Our target is FliS, the flagellar secretion chaperone from Schekmanbacteria bacterium, in a sequence that may be only one domain of it: MTKNASGSQYRVTQISTSNRIKTISLLYEGAINFLNQSKIKMQEHDYKSKGIYLSKASRIVSELSNALDPTVNKELTRELERLYEFINFKILEANMKNNPAFIDESIKILKTIKEGWDKLSEIEENKRKFSDSLDSVNQKGILSLTI
Against it we set a 76-residue minibinder, a small four-helix protein, which starts out as: MDFIKSLARDPRFPRILRELIKEASKRAKKSGSGVGEYLEELFEEFESSSDSDDDEYVDKFILLMPFVYGILMLYS

Backbone model:
């Protein structure tokens, strides 16, 4: 019996974790993109489209807040919820006042949060790439690591 | 930004955050990933920024919360 599949099984778990992180990061990117589009529409005086884009961004932020699992940590989950509530309040203010500065503030906060997820994804992806490279070399039976 | 600054400056939260970072780092190191070492580096920068510019302290606070949450969620 060969154990070729056992190495693949462990990697599938790591790949799934990395894909979950990237999915979270894409939600932030989507919200930021809608906020940027709303600024363009605000500048064009297309207030209907501006409102639609702000609503779409706000919905993503609410989904992120609702996806938080308090069993991870109750206090940290509550603080993240407060941060998301603040972002949605700024989106609401931007919509009422047609003031792009509140959109910019929301984008800055979302980008800072996304930076954390992107770094986590980068570290997890580098771990996977190193493991794949090592397995390829071992299958050829040629290379000793010279780190 | 006064709300975020008041949240970041709550004296109870740095102590709670320190305990969470110890737990998150422990879990990350068990997984064999370099995330735990990066987290400790990031927290050291956060603590040292408490004596400096409020804007930098707030930015690091905003970065740390979701990062610690993500580690605790993924490496349970």
């Amino acid at each position: 019996m060969t154990k070729n599949a056992s190495g693949s099984q462990y990697r599938v778990t790591q790949i799934s974790t990395s894909n979950r992180i990237k999915t979270i990061s894409l939600l932030y990117e989507g919200a930021i993109n809608f906020l940027n589009q709303s600024k363009i529409k605000m500048q064009e005086h297309d207030y209907k489209s501006k409102g639609i884009y702000l609503s779409k961004a706000s919905r993503i932020v609410s989904e992120l807040s609702n996806a938080l699992d308090p069993t991870v940590n109750k206090e940290l989950t509550r603080e993240l919820e407060r941060l998301y509530e603040f972002i949605n309040f700024k989106i609401l203010e931007a919509n009422m006042k047609n003031n792009p500065a509140f959109i910019d503030e929301s984008i800055k906060i979302l980008k800072t949060i996304k930076e954390g997820w992107d770094k986590l994804s980068e570290i997890e992806e580098n771990k996977r790439k190193f493991s794949d490279s090592l397995d390829s070399v071992n299958q050829k039976g040629i290379l000793s690591l010279t780190i | 930004m006064d709300f975020i600054k008041s949240l970041a400056r709550d004296p109870r939260f740095p102590r709670i955050l320190r305990e969470l970072i110890k737990e998150a780092s422990k879990r990350a190191k068990k997984s064999g990933s370099g995330v735990g070492e990066y987290l400790e580096e990031l927290f050291e920068e956060f603590e040292s920024s408490s004596d400096s510019d409020d804007d930098e302290y707030v930015d690091k606070f905003i970065l740390l919360m979701p990062f610690v949450y993500g580690i605790l969620m993924l490496y349970s």

FliS is known for holding flagellin subunits in check before they are exported. The site we care about is almost entirely helical, with a short loop around Leu68, Asp69 and Asn73. Its middle is greasy: Leu76, Leu80, Leu83, Ile113, Trp117 and Leu120. Charges ring that middle, among them Glu79, Arg82, Lys108, Glu115, Lys119 and Glu124.

The binder's helix 4 does most of the work, running over the greasy middle from Asp59 to Leu74. Helix 1 reaches Arg82, Leu83 and Phe86, helix 2 covers Asn73, Leu76 and Glu79, and helix 3 sits by Lys119 and Ile123.

One caution before we begin: the structures and the verdicts on binding are all a model's reasonable guesses, and nobody has measured any of them.

Each candidate changes the working design, which is simply the best one so far.

## Candidate 1: L7K with Y38F

After L7K in helix 1 and Y38F in helix 3, the binder is predicted to show parity in affinity with the working design, which stays as it is. Leu7 only grazes the target's Glu79 and Arg82. Lys7 lies against both and forms a salt bridge with Glu79, but it also brings its positive charge close to Arg82, and that repulsion may cancel the gain. At the other position, Tyr38 rests on the target's Lys119, and Phe38 keeps that contact and adds Ile123. The two changes come together, so neither can be judged alone.

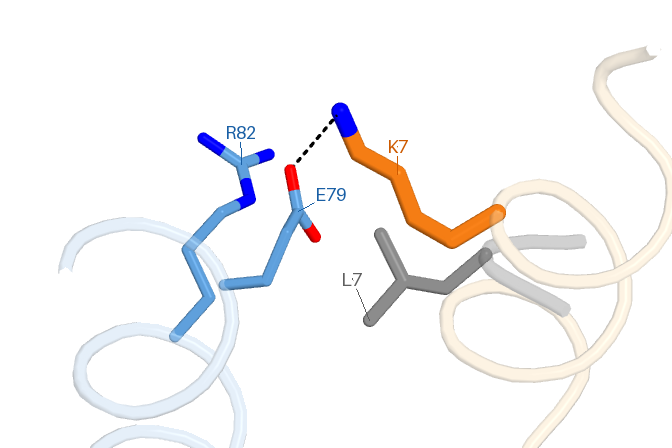
L7K in close-up, with the old side chain gray, the new one orange, and the target's Glu79 and Arg82 blue. Each close-up shows one of several predicted models, with close polar atoms joined by dashes; the text goes by what most predictions agree on, which may be fewer bonds.

## Candidate 2: L63D

Once L63D is made in helix 4, the predicted interaction with the target is undermined, and the change is dropped. Leu63 sits against the target's Glu115. The model gives no trustworthy placement for Asp63, so there are no new contacts to read. A likely reason is charge: an acidic side chain next to an acidic residue should be repelled, and the greasy contact of leucine is gone as well.

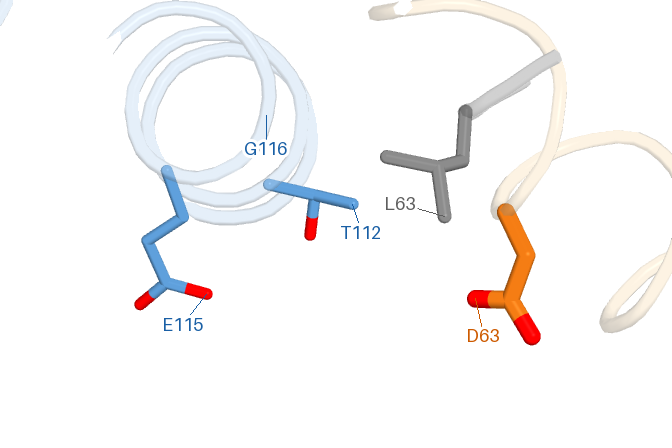
L63D in close-up, near the target's Thr112, Glu115 and Gly116.

## Candidate 3: M1L

With the working design as the baseline, M1L is predicted to keep affinity for the target where it was, so the working design stands. Residue 1 is in the loose start of the chain, where Met1 makes only slight contact with the target's Phe86 and Glu105. With Leu1, the binder's backbone hydrogen-bonds to Glu105. That bond doesn't involve the new side chain, and one greasy residue has replaced another, which may be why so little changes.

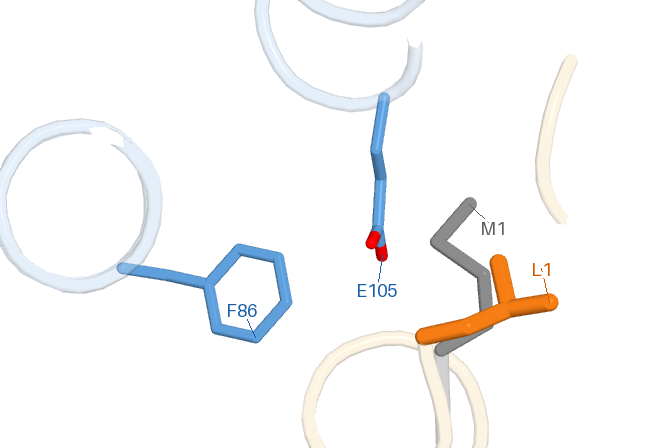
M1L in close-up, with the target's Phe86 and Glu105.

## Candidate 4: I16L

We look at I16L, in helix 2. The predicted call is that it enhances binding, and the change is carried forward. Ile16 has no steady contact with the target. Leu16, the same size but branched differently, settles against the target's Glu75, presumably through the carbon part of that side chain. The inference is that the new shape reaches a surface the old one missed. It is a single modest contact, so it may not be the whole story.

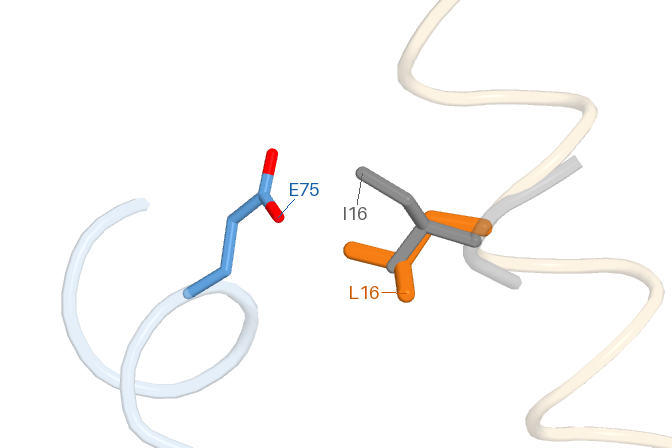
I16L in close-up, with the target's Glu75.

## Candidate 5: G34W with Y38D

Carrying G34W and Y38D, the binder is expected to attach to the target with equal firmness, and the working design is kept. Gly34 is in the loop before helix 3 and just brushes the target's Ile123; Trp34 finds no steady contact at all. Tyr38 gives up its place on Lys119, and Asp38 only skims Ile123. Nearby, Leu63 picks up Gly116 and Lys119, while Phe67 lets go of Gly116. Perhaps these shifts balance out, but the pair can't tell us what either change does alone.

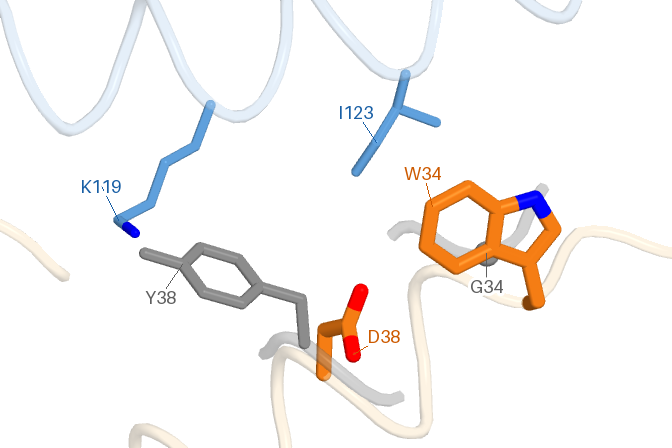
G34W and Y38D in close-up, near the target's Lys119 and Ile123.

## Candidate 6: G34V

G34V likely makes the binder, relative to the working design, a looser one by prediction, and it is not kept. Val34 touches the target's Ile123 as lightly as Gly34 did, so the direct contacts don't explain the loss. Around it, Pro66 trades Leu80 for Trp117 and Ile62 gains Ile113. One possibility is that glycine gives this loop a freedom that a branched side chain takes away.

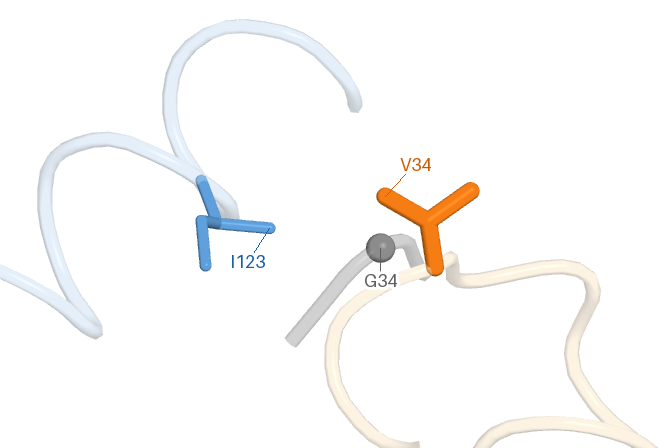
G34V in close-up, with the target's Ile123.

## Candidate 7: L20S

After L20S in helix 2, the binder is predicted to show a loss in affinity relative to the working design, which stays put. Leu20 nestles against the target's Asn73 and Leu76. Ser20 hydrogen-bonds to Asn73 but no longer covers Leu76. The likely reason is that a small polar side chain can't replace the greasy contact, and one hydrogen bond doesn't make up for it.

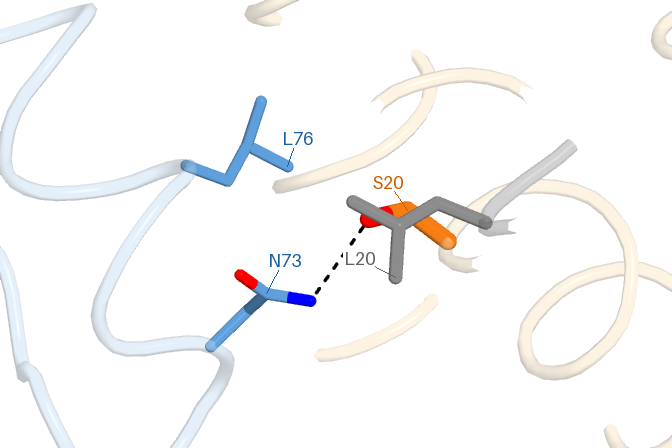
L20S in close-up, with the target's Asn73 and Leu76.

## Candidate 8: Y38L

Once Y38L is made, the interaction with the target is undermined, according to the prediction, and we leave it behind. Tyr38 lies on the target's Lys119; Leu38 moves over to Ile123 instead. Its neighbors rearrange too, with Phe67 losing Gly116 and Leu63 gaining it. Leucine has no ring to lay against the lysine, which may account for the loss, though the aspartate tried here alongside G34W held level without one.

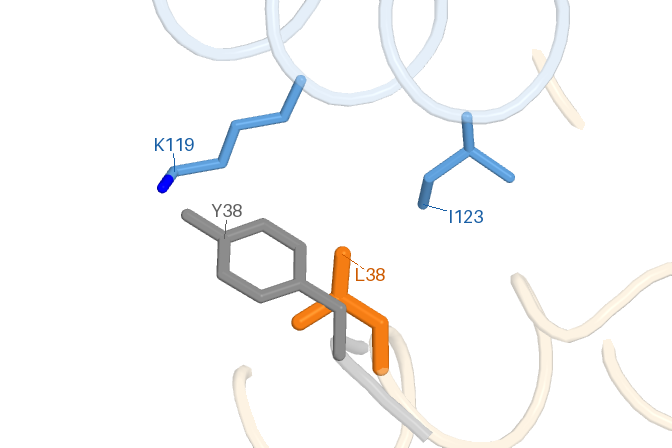
Y38L in close-up, with the target's Lys119 and Ile123.

## Candidate 9: F3W

With the working design as the baseline, F3W raises predicted affinity for the target, and by a large margin, so it becomes part of the working design. Residue 3 is near the start of helix 1, where Phe3 sits on the target's Arg82 and Phe86. Trp3 sits on Arg82 and Leu83. A broader aromatic surface beside a positive charge and a greasy neighbor is a sensible reason for a gain, but the contacts alone don't explain one this big.

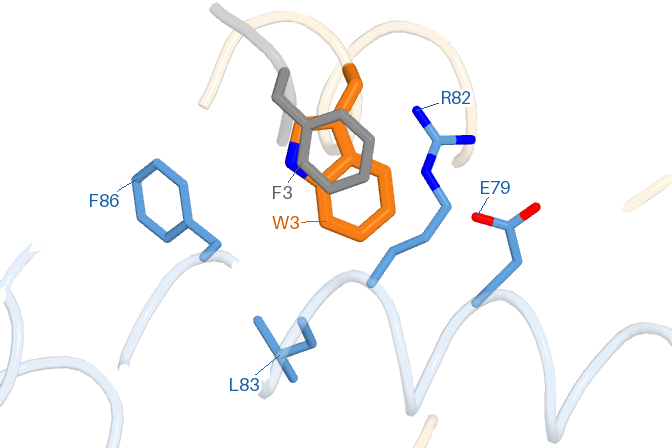
F3W in close-up, among the target's Arg82, Leu83 and Phe86.

## Candidate 10: I4M with L63Y

We look at I4M in helix 1 together with L63Y in helix 4. The predicted call is that the pair does nothing to binding, and the working design carries on. Met4 touches the target's Leu83 as faintly as Ile4 did. Leu63 has only light contact with Thr112 and Gly116, while Tyr63 rests firmly on both and on Glu115. Elsewhere, Val68 loses Leu76, which may offset that. Unlike the aspartate tried at 63, tyrosine brings no negative charge toward Glu115.

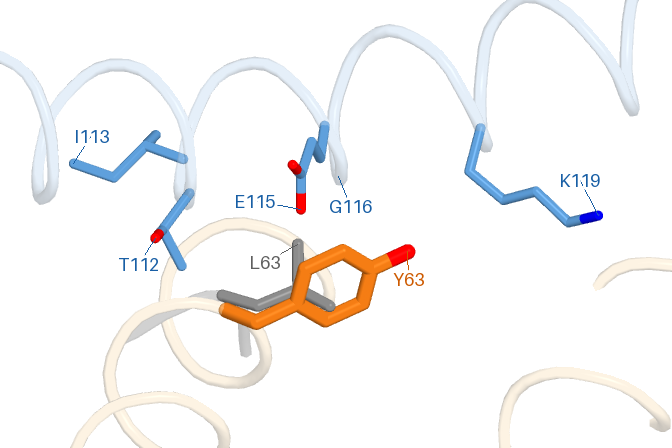
L63Y in close-up, with the target's Thr112, Glu115 and Gly116.

## Candidate 11: L20H

Carrying L20H, the binder is expected to attach to the target much less firmly, and the change is rejected. On paper His20 looks fine: it keeps Leu20's contacts with the target's Asn73 and Leu76 and adds a hydrogen bond to Asn73. Yet Met65 loses Leu76 and Leu72 loses Val72. Like serine before it, histidine puts a polar group where leucine was, and that is probably costly beside Leu76.

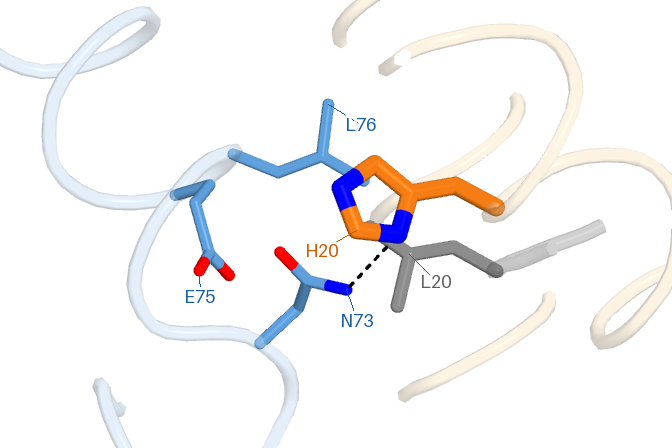
L20H in close-up, with the target's Asn73 and Leu76.

## Candidate 12: Y38W

Y38W likely makes the binder, relative to the working design, a looser one in the model's view, and Tyr38 remains. Tyr38 now touches both Lys119 and Ile123 on the target, while Trp38 keeps only Lys119. The ring is still there, so aromatic character alone isn't enough. The extra bulk may simply fit badly.

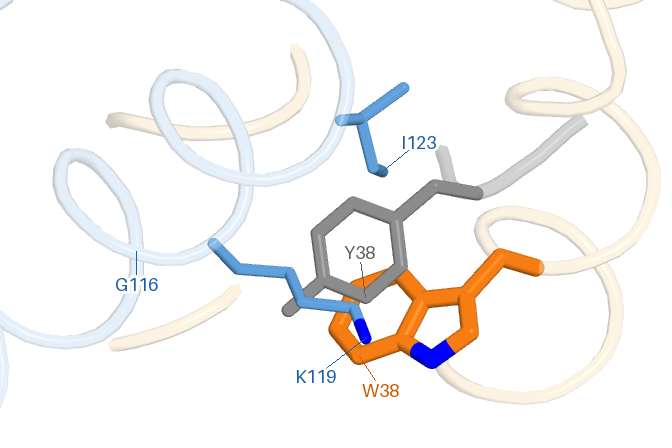
Y38W in close-up, with the target's Lys119 and Ile123.

## Candidate 13: P66M with G70A

After P66M and G70A, both in helix 4, the binder is predicted to show a gain in affinity over the working design, and both changes are carried forward. Pro66 touches the target's Leu80 and Ile113; Met66 keeps those and adds Trp117. Gly70 merely brushes Trp117, and Ala70 rests on it properly. More greasy surface against Trp117 is the likely reason. Methionine and alanine also suit a helix better than proline and glycine do, but the two changes were never separated, so they share the credit.

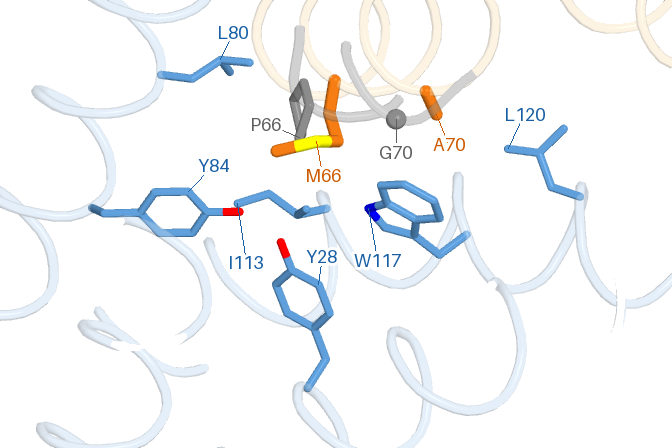
P66M and G70A in close-up, around the target's Leu80, Ile113 and Trp117.

## Candidate 14: V35M

Once V35M is made in helix 3, the predicted interaction with the target is undermined, so valine stays. Val35 sits on the target's Leu120 and Ile123, and Met35 sits on the same two. Asp55 even gains a salt bridge with Lys108. The contacts therefore don't explain the loss; perhaps the longer, floppier side chain fits this spot less neatly.

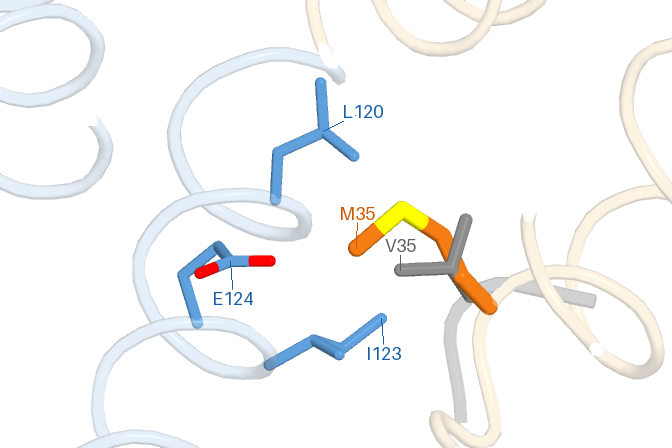
V35M in close-up, with the target's Leu120 and Ile123.

## Candidate 15: I4M

With the working design as the baseline, I4M keeps predicted affinity for the target level, and nothing is carried forward. This is the helix 1 change from the earlier pair, now on its own. Ile4 grazes the target's Leu83, and Met4 makes fuller contact with it. One greasy side chain replaces another of similar size, which probably explains the small effect.

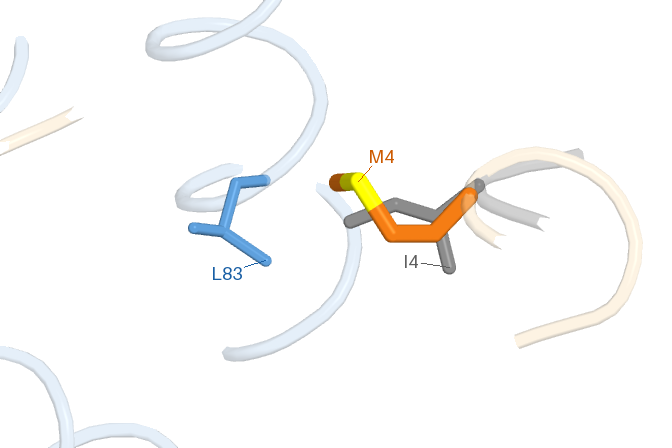
I4M in close-up, with the target's Leu83.

## Candidate 16: L72Y

We look at L72Y, near the end of helix 4. The predicted call is that it reduces binding, and leucine is retained. Both Leu72 and Tyr72 lie against the target's Val72. Around them, Met73 loses Val72 and Ile62 loses Ile113, while Val68 gains Leu76. Tyrosine's larger, more polar side chain may disturb its neighbors, but the direct contact doesn't show why.

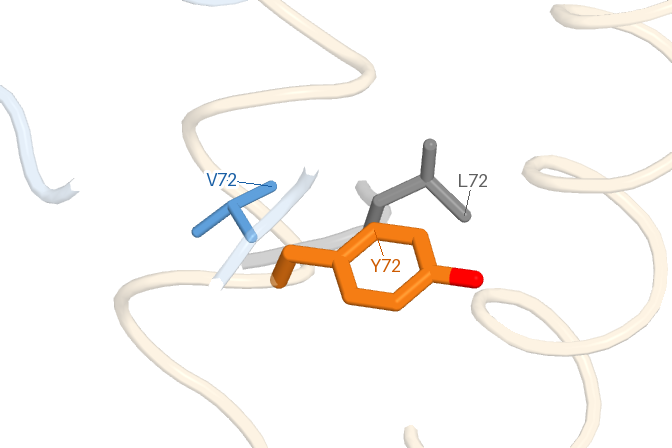
L72Y in close-up, with the target's Val72.

## Candidate 17: D59R

Carrying D59R, the binder is expected to attach to the target with equal firmness, and the working design is unchanged. Asp59, at the start of helix 4, forms a salt bridge with the target's Lys108. Arg59 reverses the charge and finds a different partner, Glu115, while also resting on Thr112. One salt bridge replaces another, which would fit the level result.

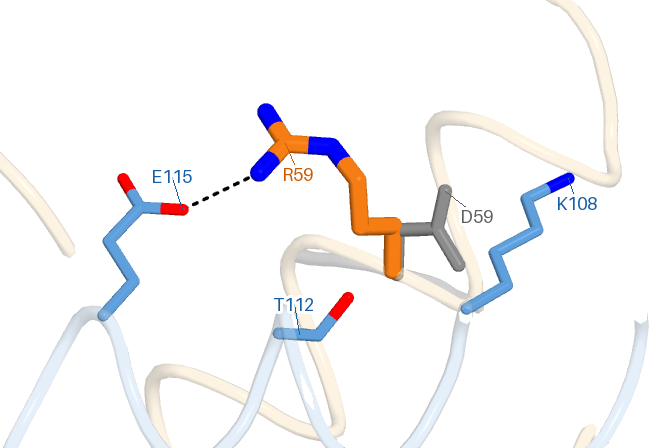
D59R in close-up, with the target's Lys108, Thr112 and Glu115.

## Candidate 18: M73L

M73L likely makes the binder, relative to the working design, neither tighter nor looser by prediction, so methionine stays. Met73, late in helix 4, touches the target's Val72 and Trp117. Leu73 keeps Val72, gives up Trp117, and turns up against Arg20 and Asp69. Contacts lost on one side and gained on the other may roughly cancel.

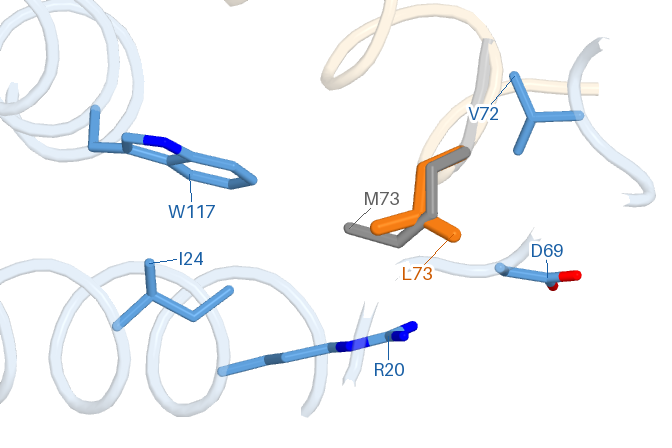
M73L in close-up, with the target's Arg20, Asp69, Val72 and Trp117.

## Where the design ends up

The working design now stands as the overall best, with I16L, F3W, P66M and G70A on board, and it is predicted to bind far better than the starting design: MDWIKSLARDPRFPRLLRELIKEASKRAKKSGSGVGEYLEELFEEFESSSDSDDDEYVDKFILLMMFVYAILMLYS

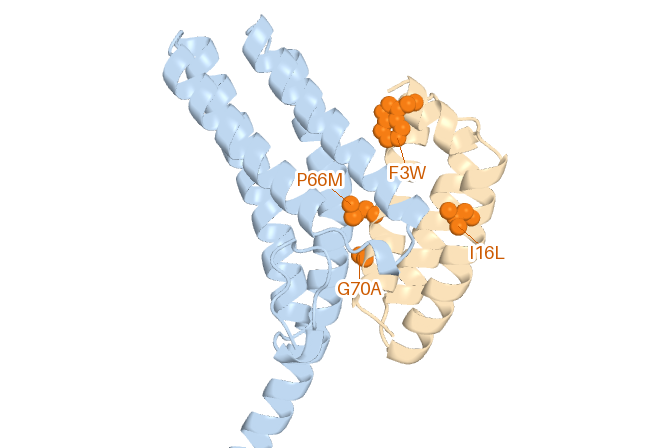
The whole final complex, target pale blue and binder pale orange, with the side chains that differ from the start, at positions 3, 16, 66 and 70, as orange spheres.

## What this target wants from a binder

The predictions favor a greasy helix 4 over the target's Leu80, Ile113 and Trp117. Methionine at 66 and alanine at 70 serve that well as a pair. Leucine is the better choice at 72, where tyrosine loses ground, while 73 accepts methionine or leucine.

At position 3, a large aromatic side chain beside Arg82 and Leu83 is favored, tryptophan well ahead of phenylalanine. Position 20 wants to stay greasy against Leu76, since both polar replacements lose even while hydrogen-bonding to Asn73. Leucine beats isoleucine at 16, and valine beats methionine at 35.

Position 38 is harder to read. Tyrosine is the safe choice, and leucine and tryptophan both cost affinity on their own. Phenylalanine and aspartate hold level, but only alongside other changes. Glycine at 34 is better than valine; tryptophan there was tried only with a partner.

Around the rim, match the charge to the neighbor. Position 59 can be acidic toward Lys108 or basic toward Glu115. At 63, avoid aspartate beside Glu115; leucine works, and tyrosine seems tolerated. The broader caution is that a new hydrogen bond or salt bridge is no promise of tighter predicted binding here, least of all when it costs greasy contact in the middle of the site.